Engineer: A phenylalanine on one strand of the target, a gammaproteobacterial antibiotic biosynthesis monooxygenase, meets both chains of this antibody Fv.

Target: MIVIIATMKVKEGSGPEFESVMSELADAVRKDEPGNIQYTINLTSDGDYVILEKYKDQAAVQAHQKATHFKTSFPKLSQHLDGPPKIQFLKEVY

Starting Fv: VH: QVQLQESGPGLVAPSQSLSITCTVSGFSLTLKPINWVRQPPGKGLEWLGMILPDGTTSYNSALKSRLSISKDNSKSQVFLKMNSLHTDDTARYYCARSEDLLMKYWGQGTTLTVSS VL: DIVLTQSPASLSASVGETVTITCRASGNIGLSLAWYQQKQGKSPQLLVYYASRLADGVPSRFSGSGSGTQYSLKINSLQPEDFGSYYCQHSEIFTATFGGGTKLEIK

Predicted starting complex, target first:
Amino acid sequence: MIVIIATMKVKEGSGPEFESVMSELADAVRKDEPGNIQYTINLTSDGDYVILEKYKDQAAVQAHQKATHFKTSFPKLSQHLDGPPKIQFLKEVY
Amino acid sequence: QVQLQESGPGLVAPSQSLSITCTVSGFSLTLKPINWVRQPPGKGLEWLGMILPDGTTSYNSALKSRLSISKDNSKSQVFLKMNSLHTDDTARYYCARSEDLLMKYWGQGTTLTVSS
Amino acid sequence: DIVLTQSPASLSASVGETVTITCRASGNIGLSLAWYQQKQGKSPQLLVYYASRLADGVPSRFSGSGSGTQYSLKINSLQPEDFGSYYCQHSEIFTATFGGGTKLEIK
């Protein structure tokens, strides 16, 4: 199991557009990536977006990164972001 | 205060194997990925591989068959092993901690010479 | 796999000059490009991330630019401490790749 948290700050006023692109990506991930266990888009009380990702193994993460739906969404996301995503790798304890 | 320090044998004969240790302090190996990078004399940086907090490893595809990365979280140590050494494996070997996929913290490196 | 091509391989310039180093990616990597500086005999240090953001403590005479497949590092008013090697770098979760490097020598 590989667990990833991606935290993204979004430009003021870009929330709806960011959510639209990410919702399309999340739908494609859930439909077309059998190795993905979780791909949810969450909003913190501070207004940051948090993507909670869980994959069966390394091959599943690599499939995600190589997928056409990910590569298509990647350029669209950059225009809405206020800086680079923060990436955390977690060890699943229980 | 984040620190990384590499230690290794210095000199090894061809066909032998290498073992280099990266000792870390100021953070837990259960929280941050560690990369291995080498630099032959007068040449550029070459990424060798990495180990994630959960122990998952990934390697440079050109060297994959000869590399093994492991760690001991309780000892704050990461290990690089390389088999079947050639003289062109002579290089300075670094470990580096990733922060948001960026190698922000580097050890000083340790030199390996492969010579008969 | 993404391949990064740096140019030039080496460059000589005088103190006070402005220099530009380039990096080209074999595929679209958006803003996911970093620059590292390595001074003679020292470990690499992060200089620029997200194509154009300066790492902490980096002088403003350094600037990065580019997106997609073409990137540049510019050093305005070159100082004696700026000589050394510069590397572009791209990471994905399980892979990292460096450009071939640019050696900057001060005349």

Analyst: That is F89. Antibody residues are marked HC or LC, numbered sequentially along each chain; unmarked residues are the target's. Every structure and binding outcome here is computed, not measured.

Engineer: I'm worried LC Y50Q might wreck binding. Should I be?

Analyst: Yes, predicted binding worsens sharply. The CDR-L2 tyrosine lies against loop residues G83 and P84, hydrogen-bonding to G83's backbone. Glutamine yields no reliable pose, perhaps because that loop needs a broad ring.

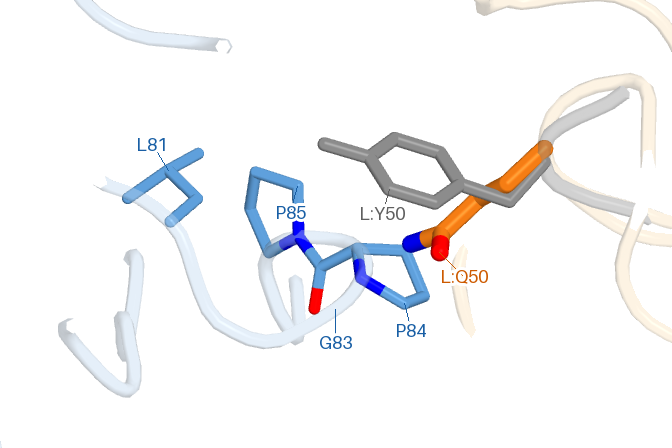
LC Y50Q overlaid on the earlier pose near G83 and P84, with the old side chain gray, the new orange and the target blue. Throughout, dashed lines are the polar contacts of just the one model drawn; the text counts only contacts that most of the models share.

Engineer: Is LC I93Y worth ordering?

Analyst: Yes, predicted binding improves, making it the running best. In CDR-L3, tyrosine keeps isoleucine's contacts with V61, Q65 and F89, reaches I4 and I87, and hydrogen-bonds to E53. It appears to fill a hydrophobic pocket while satisfying an acid within.

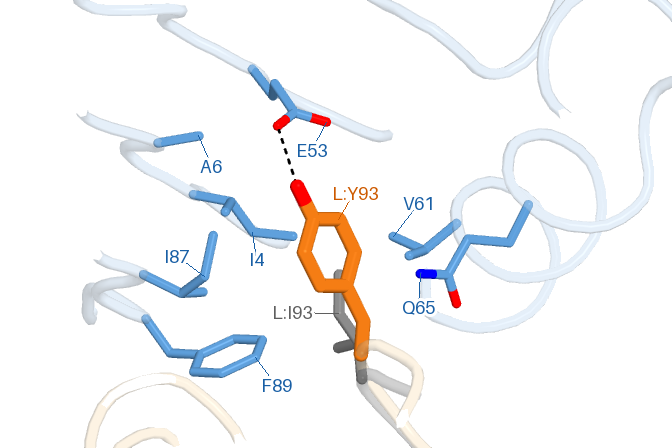
LC I93Y among I4, E53, I87 and F89.

Engineer: With LC Y50Q and LC F94H, is binding tightened or loosened?

Analyst: Greatly loosened, the prediction suggests. LC F94 covers I2, Q58, V61 and Q62, but this variant has no dependable pose. LC Y50Q does that alone, so histidine's effect is unknown.

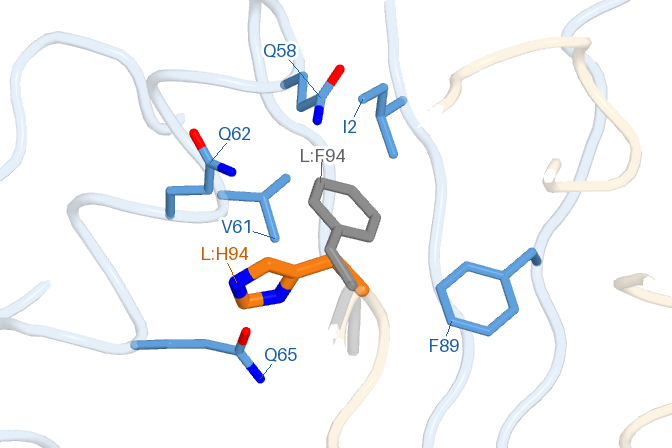
LC F94H overlaid on the earlier pose near I2, Q58 and V61.

Engineer: Does LC Y50M with LC Y93T make a weaker or stronger partner?

Analyst: Far weaker, as modelled. Methionine touches S78, L81 and P84 but lacks the G83 hydrogen bond. Threonine no longer reaches I4, E53 or I87. Either loss could matter.

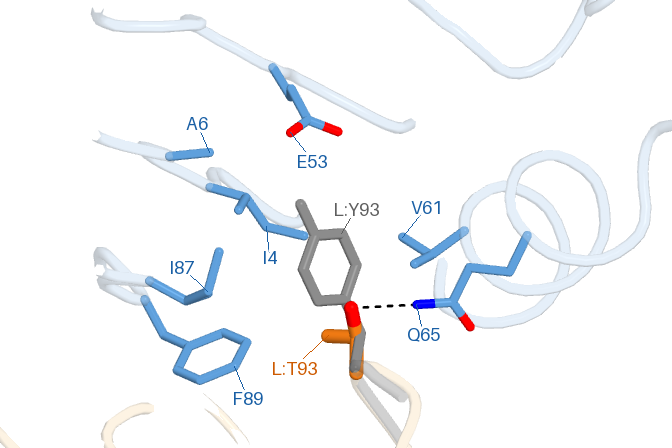
LC Y93T among I4, E53, V61 and F89.

Engineer: Should I worry about LC S32L?

Analyst: No, it is predicted to enhance binding and becomes the running best. This CDR-L1 serine only grazes helix residue F74. Leucine rests against the ring, probably burying more hydrophobic surface, although LC L31's contact with S78 fades.

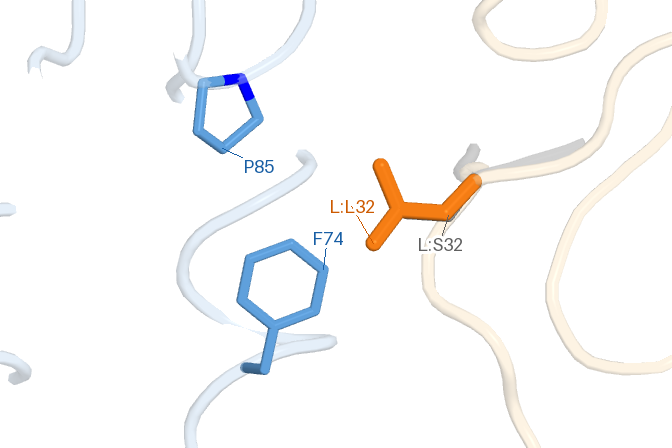
LC S32L beside F74 and P85.

Engineer: Before I order LC L31G with LC Y93R, is it better or worse than the running best?

Analyst: Much worse in prediction. Glycine gives up a light touch on S78. Arginine forms a salt bridge with E53 but loses I87, and LC R53's bridge to D82 disappears. Pairing with the acid does not rescue this combination.

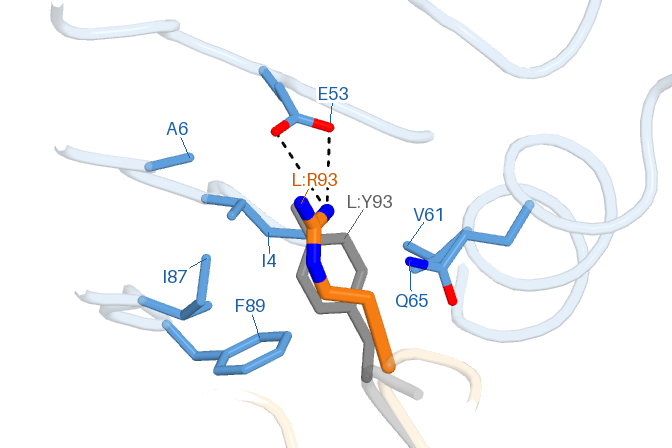
LC Y93R among I4, E53 and I87.

Engineer: Do HC T56A and LC Y93F tighten or loosen binding?

Analyst: They loosen it, by the model. HC position 56 stays marginal near Q58. Phenylalanine retains the hydrophobic contacts but loses E53, which suggests the hydroxyl matters, though the mutations aren't separated.

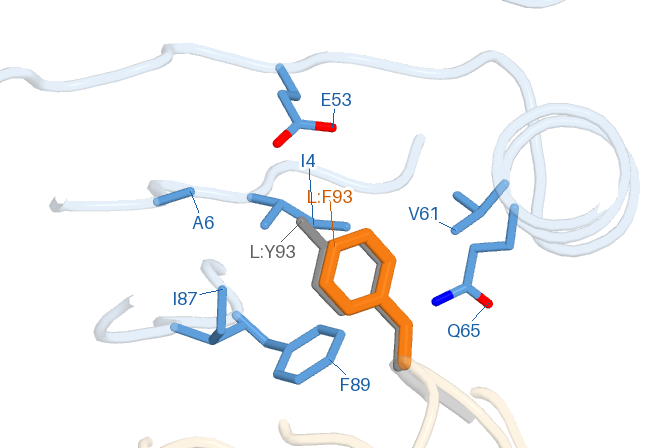
LC Y93F among I4, E53 and F89.

Engineer: Is the LC A55M variant weaker or stronger?

Analyst: Apparently neither; predicted binding is about the same. Neither side chain at this CDR-L2 position steadily touches the target, and alanine stays.

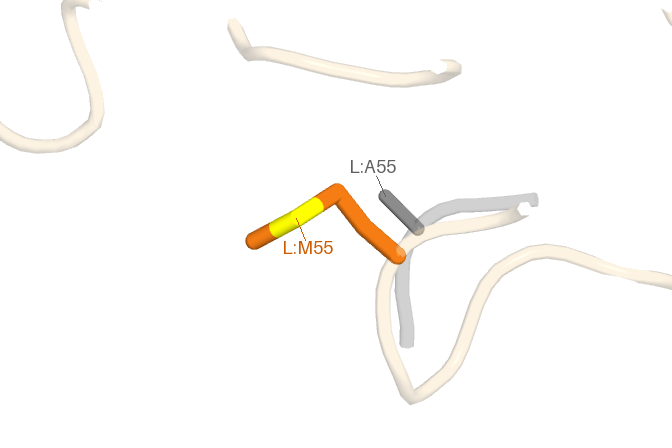
LC A55M, with no target residue close enough to draw.

Engineer: Might LC R53L wreck binding?

Analyst: Yes, a large drop is predicted. The CDR-L2 arginine pairs with D82, while leucine merely brushes S78. HC L101 also leaves I87 and F89, despite new contacts around the helix, so the salt bridge may position the whole Fv.

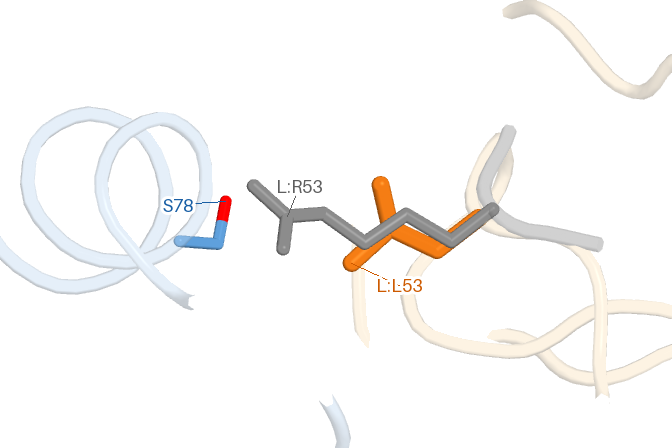
LC R53L near S78, with the old binder overlaid on the new pose.

Engineer: Would an order of HC S58D with LC Y50H bind better or worse?

Analyst: Worse, by prediction. Aspartate gains a hydrogen bond to Q58. Histidine, however, contacts F74, abandoning G83, P84 and the hydrogen bond tyrosine now makes to S78's backbone. Those losses plausibly outweigh the gain.

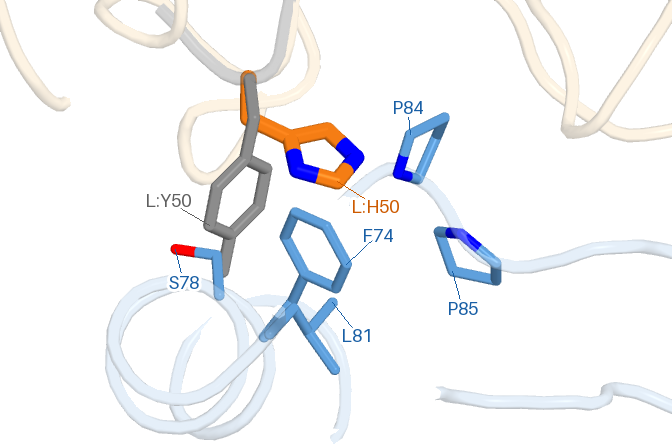
LC Y50H near F74, S78 and P84, with the old binder overlaid on the new pose.

Engineer: Does LC L31N tighten or loosen things?

Analyst: It loosens predicted binding. Leucine only skims S78, and asparagine makes no stable contact. So small a change doesn't really explain the drop.

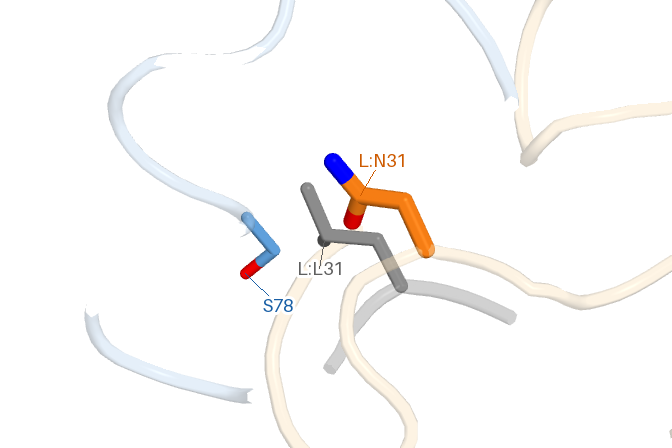
LC L31N near S78.

Engineer: Is HC L101I with LC G30T a weaker or stronger partner?

Analyst: Much weaker, computationally, with no trustworthy pose. The CDR-H3 leucine sits on I87 and F89, and the CDR-L1 glycine's backbone hydrogen-bonds to S78. Both replacements branch near the backbone, and either might disturb a close fit.

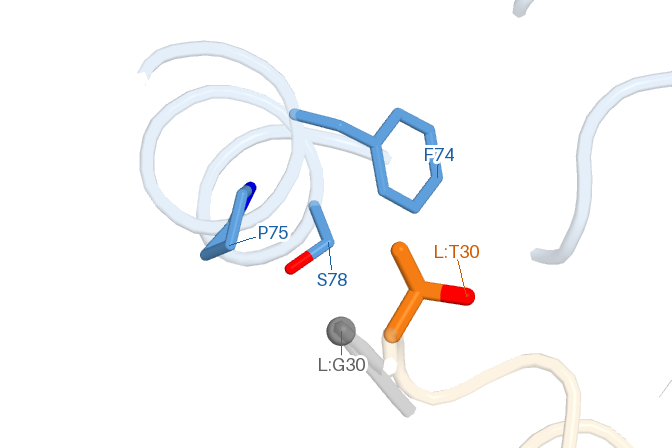
LC G30T overlaid on the earlier pose near F74, P75 and S78.

Engineer: Should LC N28W with LC Y93N worry me?

Analyst: Yes, predicted binding falls steeply, and no pose is convincing. LC N28 normally touches P75, where tryptophan may be too bulky, while asparagine is probably too short for LC Y93's pocket. The blame can't be divided.

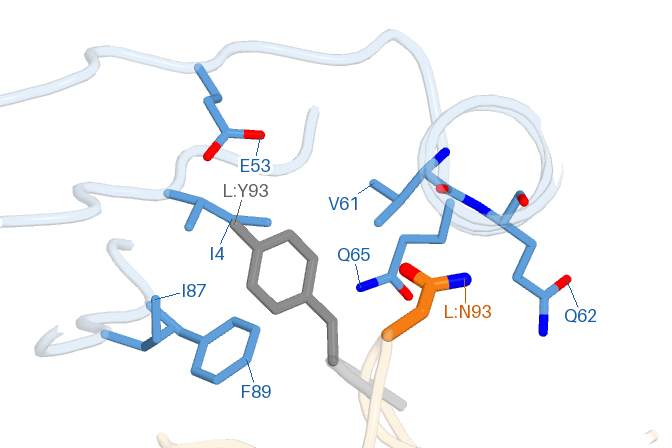
LC Y93N overlaid on the earlier pose near I4, E53 and F89.

Engineer: I'm considering ordering LC G30M. Better or worse?

Analyst: Worse; modelled binding drops. Methionine reaches F74 and P75, but the hydrogen bonds to S78 from both this backbone and LC Y50 vanish. Glycine probably lets the loop approach closely.

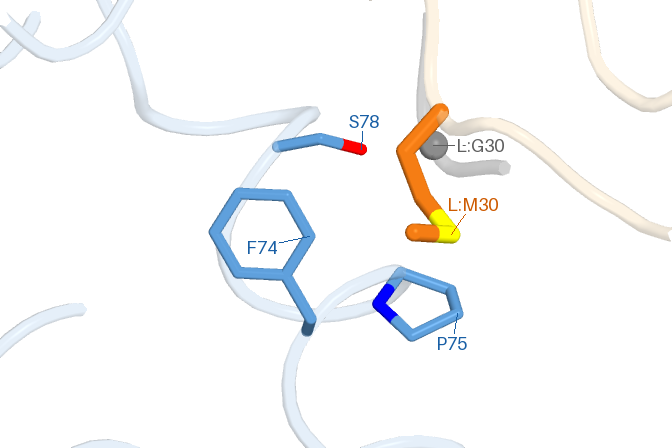
LC G30M beside F74, P75 and S78.

Engineer: With HC D100E and LC Y93M, tighter or looser?

Analyst: Far looser, as computed. In CDR-H3, the longer glutamate still touches K86 but loses the hydrogen bond to I87's backbone. Methionine loses E53, V61 and the backbone bond to Q65. Both seem to sacrifice precise polar contacts.

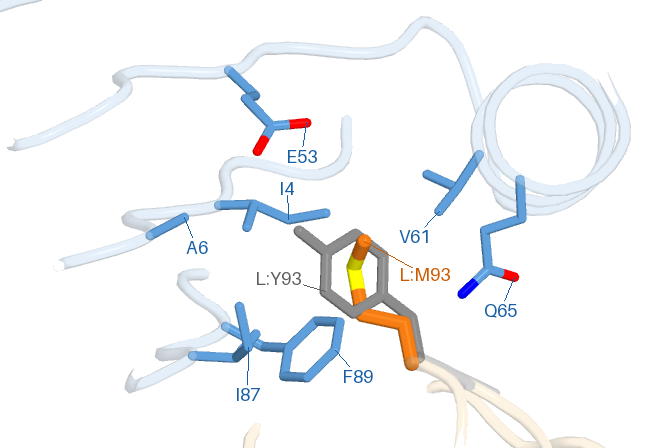
LC Y93M among E53, V61 and Q65.

Engineer: Is the LC F94W variant weaker or stronger?

Analyst: Weaker, the model indicates. Tryptophan touches the same I2, Q58, V61 and F89, but HC P33 and HC L101 lose F89, and HC D54 loses K91. The larger ring may nudge the HC away.

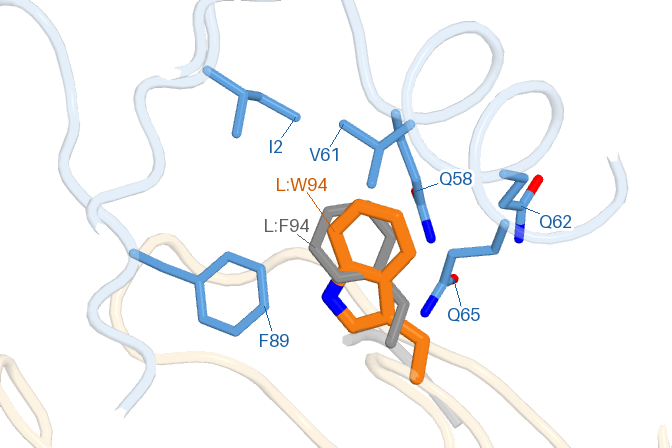
LC F94W among I2, Q58, V61 and F89.

Engineer: Could HC T57K with LC S91G ruin binding?

Analyst: No, predicted binding improves, and both join the running best. In CDR-H2, lysine keeps threonine's backbone hydrogen bond to Q58. LC position 91 has no steady target contact either way, and LC F94 loses F89. The contacts explain neither the gain nor which mutation supplies it.

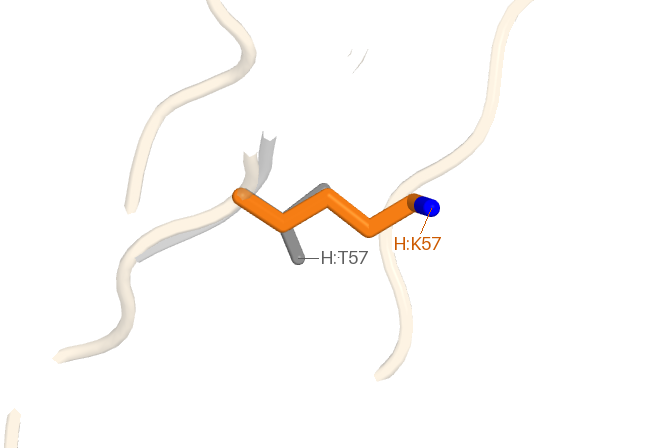
HC T57K, with no target residue close enough to draw.

Engineer: If I order HC D54A with LC L32V, is that better or worse?

Analyst: Worse, in prediction. The contacts with K91 and F74 both persist. Alanine removes a charge beside the lysine and valine offers the ring less surface, so either may contribute.

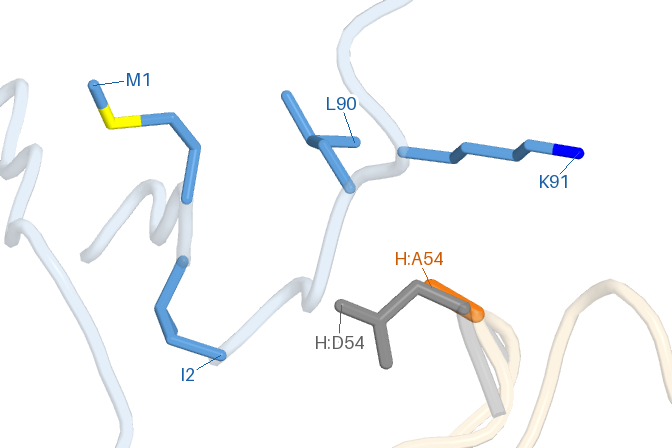
HC D54A near M1, I2, L90 and K91.

Engineer: Which design is best overall, and what does this target want?

Analyst: The one carrying LC I93Y, LC S32L, HC T57K and LC S91G, with a confident modelled interface and far better predicted binding than the start.

Final Fv: VH: QVQLQESGPGLVAPSQSLSITCTVSGFSLTLKPINWVRQPPGKGLEWLGMILPDGTKSYNSALKSRLSISKDNSKSQVFLKMNSLHTDDTARYYCARSEDLLMKYWGQGTTLTVSS VL: DIVLTQSPASLSASVGETVTITCRASGNIGLLLAWYQQKQGKSPQLLVYYASRLADGVPSRFSGSGSGTQYSLKINSLQPEDFGSYYCQHGEYFTATFGGGTKLEIK

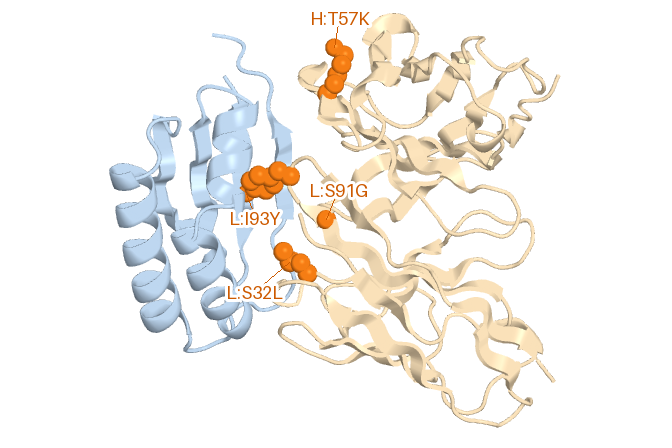
The final complex, target pale blue and binder pale orange, with side chains changed from the start as orange spheres.

The predictions favor tyrosine at LC 93, with its ring among I4, V61, I87 and F89 and its hydroxyl on E53, and phenylalanine beside it at LC 94. They favor leucine at LC 32 against F74, glycine at LC 30 beside S78, tyrosine at LC 50 over G83 and P84, and arginine at LC 53 for D82. On the HC side, the best model keeps HC P33, HC L52 and HC P53 on F89, with HC D100 and HC L101 holding I87.

They disfavor extra bulk at LC 30 or LC 94, replacing LC L31, and surrendering the D82 salt bridge. Every variant that replaces either tyrosine fares worse, though most carry a second mutation.